# A nanobody against the ComK regulator YlbF/YmcA

The target was the control of competence regulator ComK, YlbF/YmcA, from Paenibacillus.

Target sequence, possibly a single domain: MQNSLEINIDPLVRARLKSLHSNLTNTDTDFLRFSNEAIQHYKAIREALPDNLQHTFFLYENAQSSKQTLLESKIYLHGFKDAIYLFEELHSSRF

Starting nanobody, numbered sequentially along the chain: EVQLLESGGGLVQPGGSLRLSCAASGFSENTPGASWVRQAPGKGPEWVSGINLMTDSTYYADSVKGRFTISRDNSKNTLYLQMNSLRAEDTAVYYCARHSVYGSADEYEYRGQGTLVTVSS

Folding the sequences together gives this model.
């Protein structure tokens, strides 16, 4: 007689994504180049923002960051689930 | 559950300084931004300052720019507002607020009880 277990994998996914992102920022030259280019343009935009757009841009940036975080987590989780499903199919087949 | 506790308010003379603190529990690394909002007696809420917790970019309302500095301490899950050159019009209840990735459509739904700052001669 077995009970199902509820496993919250969100902390695991977040920890893994943090590790992968850190690895990219340390080792991938194209990622670093685009990151640096984006930062330079971002700084120019920030310096030119009118005072009446400071709050709006802050909210925009927050929404964009949240969207990116959700997208990364969902893509990783689906990739993880796809790998498990494929593994189960291969082990279910005797041919 | 997210809880926010503001502190550091008090009575100060014009030209004086205060540092407000906001301790958060349940804070996630995914939370993209945090703000200070104030409400003066008889007025609606006014956004004062914000910080993007992913980039450390800081933003200020024109009324406080150059006088106030927002900062944070990730290791203690704490947000600060250093207020210098205080004026009578800075008198208000100050609230910290967080944007939650999993929150409702209402931004800043996670704010505390506030801390009162009174600037008076």
């Amino acid at each position: 007689m077995q009970n199902s277990l509820e496993i919250n994998i969100d902390p695991l996914v977040r920890a893994r994504l943090k590790s992968l992102h850190s690895n990219l920022t340390n080792t991938d030259t194209d990622f670093l180049r685009f990151s640096n280019e984006a930062i330079q343009h971002y700084k120019a935009i920030r310096e030119a923002l009118p005072d009446n757009l400071q709050h709006t841009f802050f909210l925009y940036e927050n929404a964009q960051s949240s969207k990116q975080t959700l997208l990364e987590s969902k893509i990783y989780l689906h990739g993880f689930k796809d790998a498990i499903y494929l593994f189960e199919e291969l082990h279910s087949s005797r041919f | 559950e997210v809880q926010l506790l503001e502190s550091g308010g008090g009575l100060v003379q014009p030209g004086g300084s205060l540092r407000l603190s906001c301790a958060a529990s349940g804070f996630s690394e995914n939370t993209p931004g945090a703000s200070w909002v104030r409400q003066a007696p008889g007025k609606g809420p006014e956004w004062v300052s914000g910080i993007n917790l992913m980039t450390d970019s800081t933003y200020y309302a024109d009324s406080v720019k150059g006088r106030f500095t927002i900062s944070r301490d990730n290791s203690k899950n704490t947000l600060y507002l250093q207020m210098n050159s205080l004026r009578a019009e800075d008198t208000a209840v100050y609230y910290c607020a967080r944007h939650s990735v999993y929150g409702s459509a209402d931004e800043y739904e996670y704010r505390g009880q506030g801390t009162l700052v009174t600037v008076s001669s």

All structures and outcomes described here were predicted by computation, and none was measured in an experiment.

## 1. M54R

The first candidate, M54R, had essentially no predicted effect, and the starting design was retained. In the binder's second complementarity-determining loop, CDR2, M54 had rested against target S65. The longer, polar arginine instead formed a hydrogen bond with target T69, one helical turn away. The new bond may simply have compensated for the packing given up.

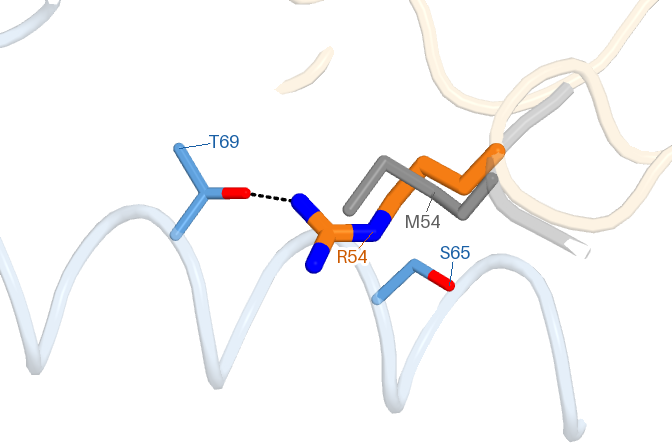
M54R beside target S65 and T69, with the old side chain in gray, the new one in orange and target residues in blue. Each close-up shows one of several predicted models, with close polar atoms joined by dashes; the text goes by what most predictions agree on, which may be fewer bonds.

## 2. G33K

G33K was disfavored by the calculation. Binder G33, in CDR1, had only grazed target F58 and N62, and with lysine there the nanobody could not be placed reliably. A long, charged side chain may have been hard to accommodate where glycine had taken up almost no room.

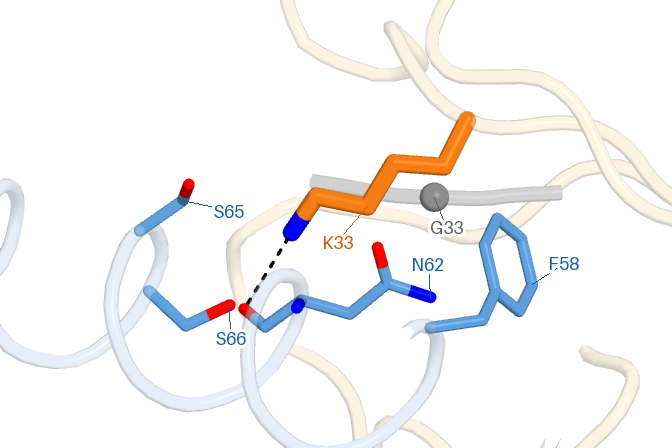
G33K with target F58, N62, S65 and S66.

## 3. G50Y

For G50Y, the predicted effect was strongly negative. Binder G50, in CDR2, had lain just within reach of target F58. Although aromatic rings often pair well, the tyrosine candidate yielded no dependable binding arrangement. The glycine's value probably lay in the space it left for the target's ring.

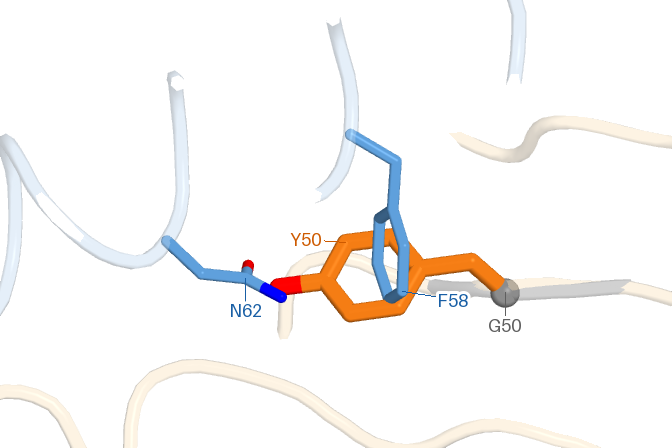
G50Y overlaid on the earlier design's pose, with target F58 and N62.

## 4. G33M + S35G + Y102D

The calculation disfavored G33M + S35G + Y102D. In the binder's CDR1, G33 had lightly touched target F58 and N62, and S35 had brushed the same F58. In CDR3, Y102 had leaned against target L70.

The modelled complex was too uncertain to assign new contacts. Methionine might have crowded the interface, glycine might have loosened the fold, and aspartate would be a poor partner for leucine, but these possibilities could not be separated.

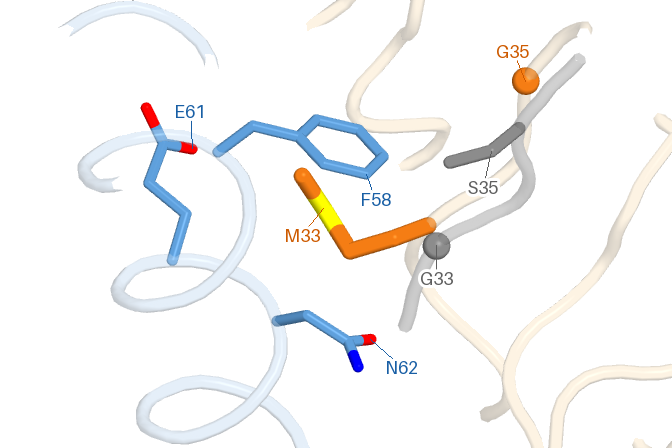
G33M and S35G with target F58, E61 and N62.

## 5. H99Q

H99Q was favored by the calculation, and this candidate became the best design so far. Binder H99, in CDR3, had made no consistent contact, whereas glutamine formed a hydrogen bond with target N62. Binder Y59 also gained a hydrogen bond to target R46. Glutamine carries both a donor and an acceptor on a flexible side chain, which plausibly helped it meet the target's asparagine.

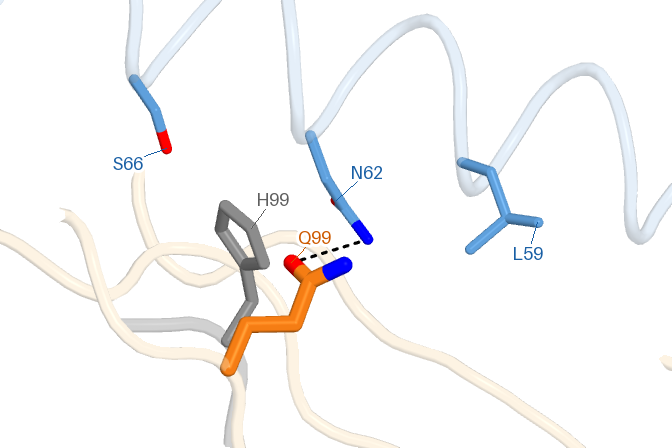
H99Q with target L59, N62 and S66.

## 6. N30G + Q99H + S104N

N30G + Q99H + S104N had a negative predicted effect, so the binder kept Q99. In CDR1, glycine lost the faint contacts of N30 with target S66 and T69, while CDR3 position 104 had no regular partner before or after. The restored histidine this time lay against target F58 and N62 and hydrogen-bonded to the latter.

Elsewhere, binder N52 exchanged its hydrogen bonds to target N62 and S65 for one to E61. Binder M54 left target S65, and binder Y102 gained contact with target L70. The disturbance in CDR2 may have outweighed the gains, though it could not be traced to one change.

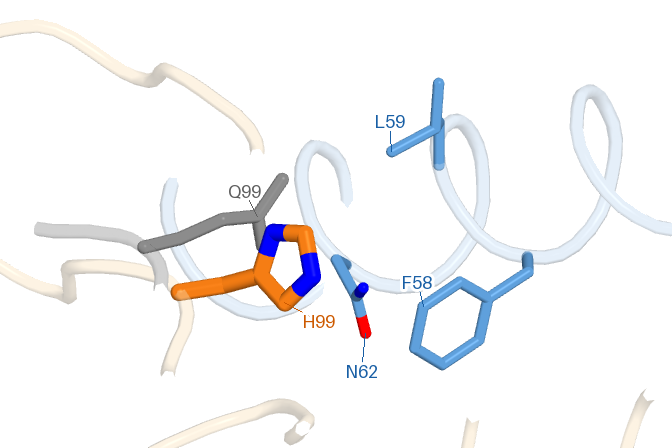
Q99H with target F58, L59 and N62.

## 7. P32Y

The predicted effect of P32Y was positive, and it joined H99Q in the best design so far. The CDR1 proline had only skimmed target N62, S65 and S66. Tyrosine settled against target S65, S66 and T69 and hydrogen-bonded to T69. A broad ring with a polar tip seemed well suited to this patch of small, hydroxyl-bearing residues.

Other contacts appeared as well: binder E29 met target R14, and binder Q99 gained a hydrogen bond to target S66.

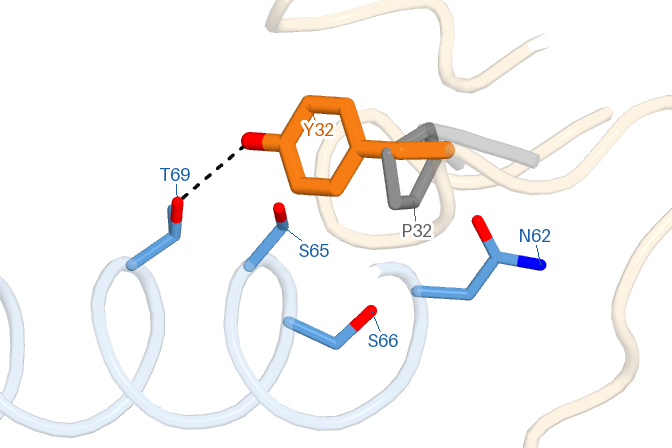
P32Y with target N62, S65, S66 and T69.

## 8. I51Y

Compared with the best design so far, I51Y was disfavored by the calculation. At this CDR2 position, isoleucine and tyrosine both made only marginal contact with target F58, and the change cost binder Q99 its hydrogen bond to target S66. Residue 51 commonly faces into the nanobody's own core, so the larger ring may have disturbed the support beneath the loops.

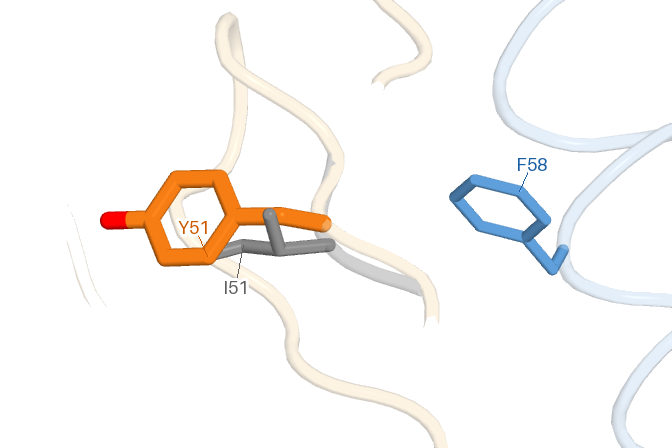
I51Y with target F58.

## 9. I51E

I51E gave a negative predicted effect, and isoleucine stayed. Glutamate likewise scarcely reached target F58. Binder N30 lost its backbone hydrogen bond to target S66 and its contact with L70. Binder Y32 shifted from target S65 to N62, and binder V101 picked up target L70.

With both an aromatic and a charged replacement disfavored, the likeliest reading was that isoleucine helped hold the binding loops in position.

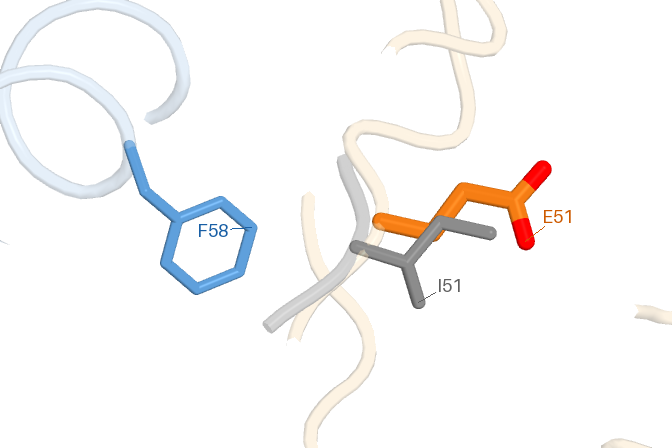
I51E with target F58.

## 10. S28T + N30Y + T58V

S28T + N30Y + T58V was neither favored nor disfavored by the calculation and was not adopted. Binder position 28, in CDR1, remained without a stable partner. Y30 preserved the backbone hydrogen bond to target S66 and the contact with L70, adding packing against target T69 and a hydrogen bond to S73. In CDR2, V58 kept threonine's backbone bond to target R46. The contacts did not explain why the additions brought no net benefit.

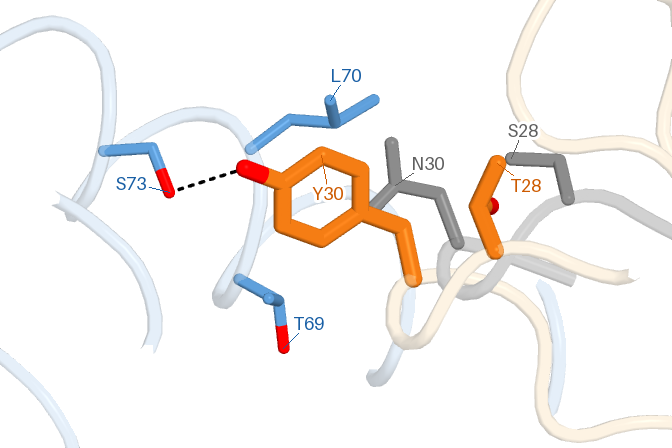
N30Y and S28T with target T69, L70 and S73.

## 11. G50V + T55D + T58L

The calculation strongly disfavored G50V + T55D + T58L. In the binder's CDR2, G50 had bordered target F58, T55 had touched and hydrogen-bonded to target E61, and T58 had made a backbone bond to target R46. No trustworthy placement emerged after the changes.

Aspartate would have brought a negative charge beside target E61, while valine would have added bulk where tyrosine had already been strongly disfavored. Either could have contributed, and a role for leucine was not excluded.

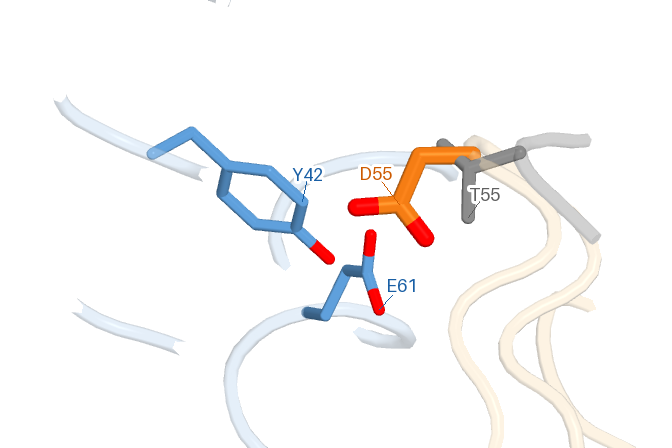
T55D overlaid on the earlier design's pose, with target Y42 and E61.

## 12. T58V

On its own, T58V left the prediction about level, and the best design so far stood. Both binder residues made the backbone hydrogen bond to target R46. Valine resembles threonine in shape but lacks its hydroxyl, a group that a bond made through the main chain presumably did not need.

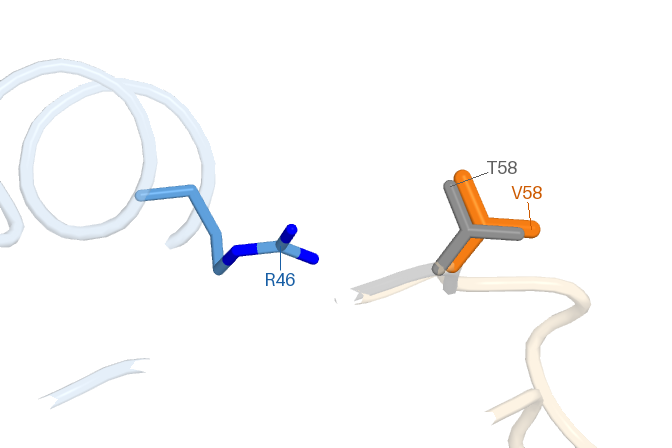
T58V with target R46.

## 13. S35F

For S35F, the predicted effect was negative. At the end of CDR1, phenylalanine turned serine's glancing contact with target F58 into closer packing, and binder S57 gained a hydrogen bond to target R46. However, binder N30 lost contact with target L70, and binder Q99 lost its bond to target S66. Accommodating the ring may have displaced neighboring loops at a cost greater than the local gain.

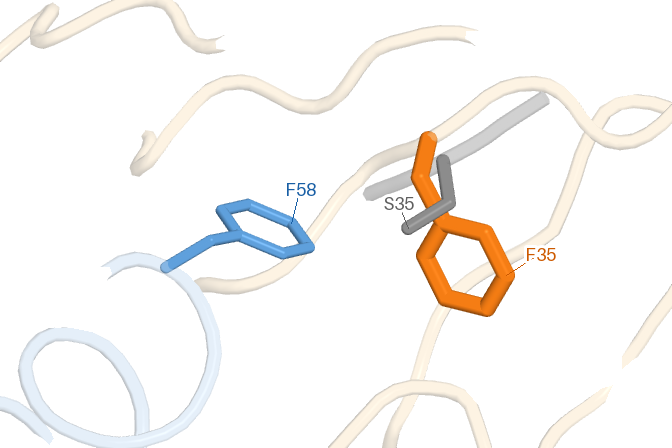
S35F with target F58.

## 14. N30Y + M54K + T58V

The calculation favored N30Y + M54K + T58V, and all three changes entered the best design so far. Binder Y30 kept the backbone bond to target S66 and extended its packing from L70 to include T69. Binder K54 traded methionine's contact with target S65 for a hydrogen bond to T69, while V58 retained the backbone bond to target R46. Binder Q99 also gained a hydrogen bond to the backbone of target N62.

The other two changes had appeared in neutral candidates, which suggested a role for lysine. Yet M54K was never tried alone, and arginine had reached the same threonine without benefit in the starting design. The gain could be assigned only to the combination.

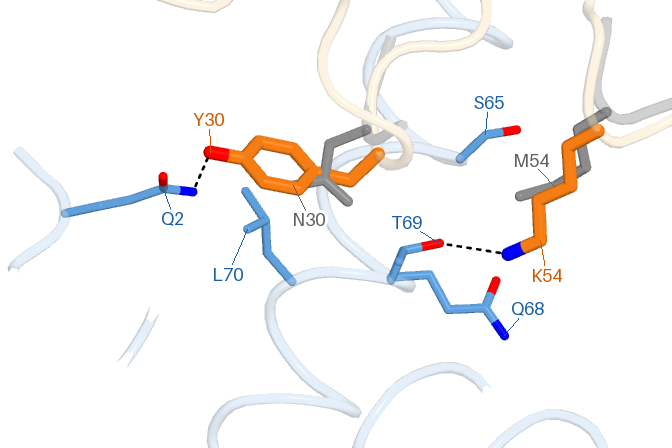
N30Y and M54K with target Q2, S65, Q68, T69 and L70.

## 15. Y30I

Y30I made little difference to the prediction, and tyrosine was retained. Isoleucine reproduced the backbone bond to target S66 and the packing against T69 and L70, although binder Q99 lost its bond to the backbone of target N62. An aliphatic side chain apparently covered this partly nonpolar patch about as well as an aromatic one.

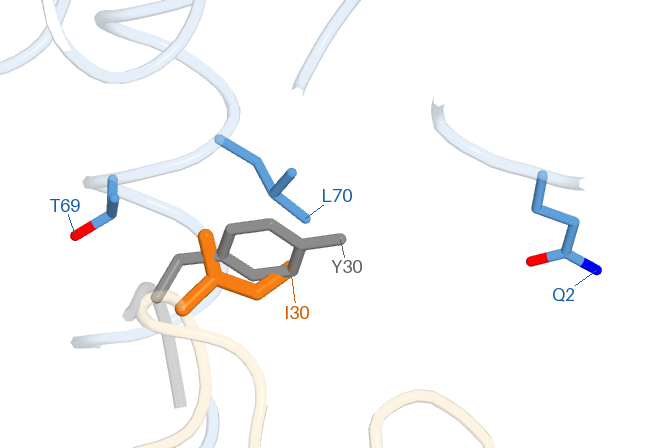
Y30I with target Q2, T69 and L70.

## 16. N52T

N52T was strongly disfavored by the calculation. The CDR2 asparagine had rested against target E61 while hydrogen-bonding to N62 and S65. Threonine touched target F58 and E61 but made neither bond. In CDR1, Y30 lost its backbone bond to target S66, and Y32 lost its contact with target S65 and its bond to T69. Binder Y59 gained contact with target Q54.

The shorter, branched threonine probably could not span the two polar partners as the amide had, leaving the neighboring loop less well seated.

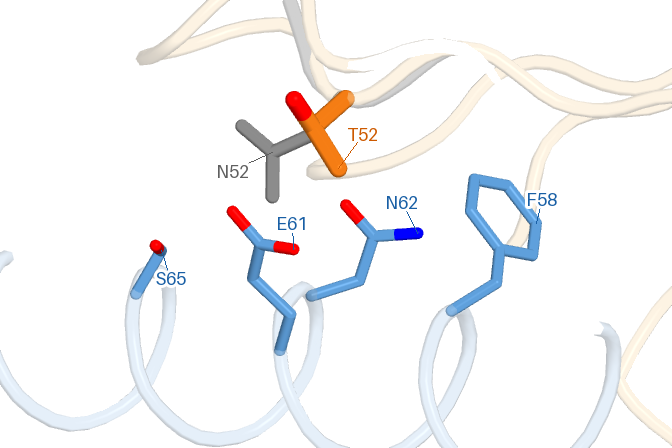
N52T with target F58, E61, N62 and S65.

## 17. T31S

The predicted effect of T31S was roughly neutral, and the change was not kept. The CDR1 threonine had only brushed target S66, and serine had no persistent contact, consistent with a peripheral role. Binder Y30 gained a hydrogen bond to target S73, which, as in candidate 10, came with no overall improvement.

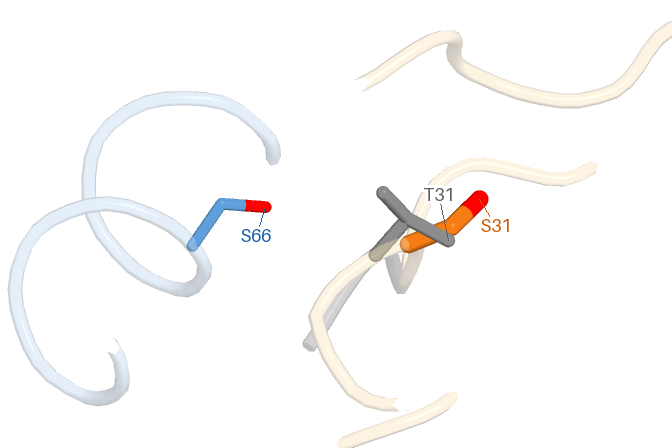
T31S with target S66.

## The resulting design

Candidate 14 was the best overall, carrying N30Y + P32Y + M54K + T58V + H99Q. The calculation strongly favored it over the starting nanobody, and its interface was predicted with moderate confidence.

Final sequence: EVQLLESGGGLVQPGGSLRLSCAASGFSEYTYGASWVRQAPGKGPEWVSGINLKTDSVYYADSVKGRFTISRDNSKNTLYLQMNSLRAEDTAVYYCARQSVYGSADEYEYRGQGTLVTVSS

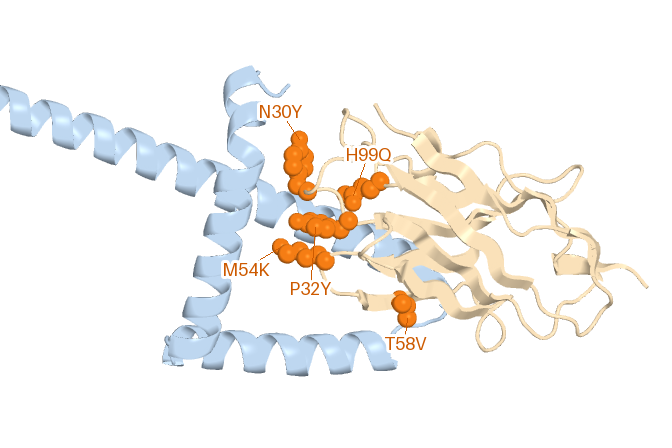
The whole final complex, with the target in pale blue, the binder in pale orange and side chains that differ from the start as orange spheres.

## What this target wanted from a binder

The predictions favored amide side chains facing the polar residues of the target helix. Binder N52 bridged target N62 and S65, and binder Q99 bonded to target N62 and S66. Beside them, tyrosine at binder position 32 covered target S65, S66 and T69. Tyrosine or isoleucine suited position 30, against target T69 and L70, while lysine at 54 was favored as part of a combination. Binder position 58 used its backbone and accepted threonine or valine.

Several unchanged residues also carried the modelled interface, although none was varied alone. The binder's hydroxyl-bearing T55, S57 and Y59 hydrogen-bonded to target E61, with S57 and Y59 also reaching target Y42. Binder W47 and Y59 supplied aromatic surface around target F58, and binder E29 and K65 formed salt bridges with target R14 and D51, respectively.

The predictions favored keeping binder G33, G50 and S35 small and leaving I51 and N52 intact. They argued most strongly against bulk at position 50 and threonine at 52, and less conclusively against an acidic residue beside target E61. Overall, they favored added contacts that left the hydrogen-bond network around target N62, S65 and S66 in place.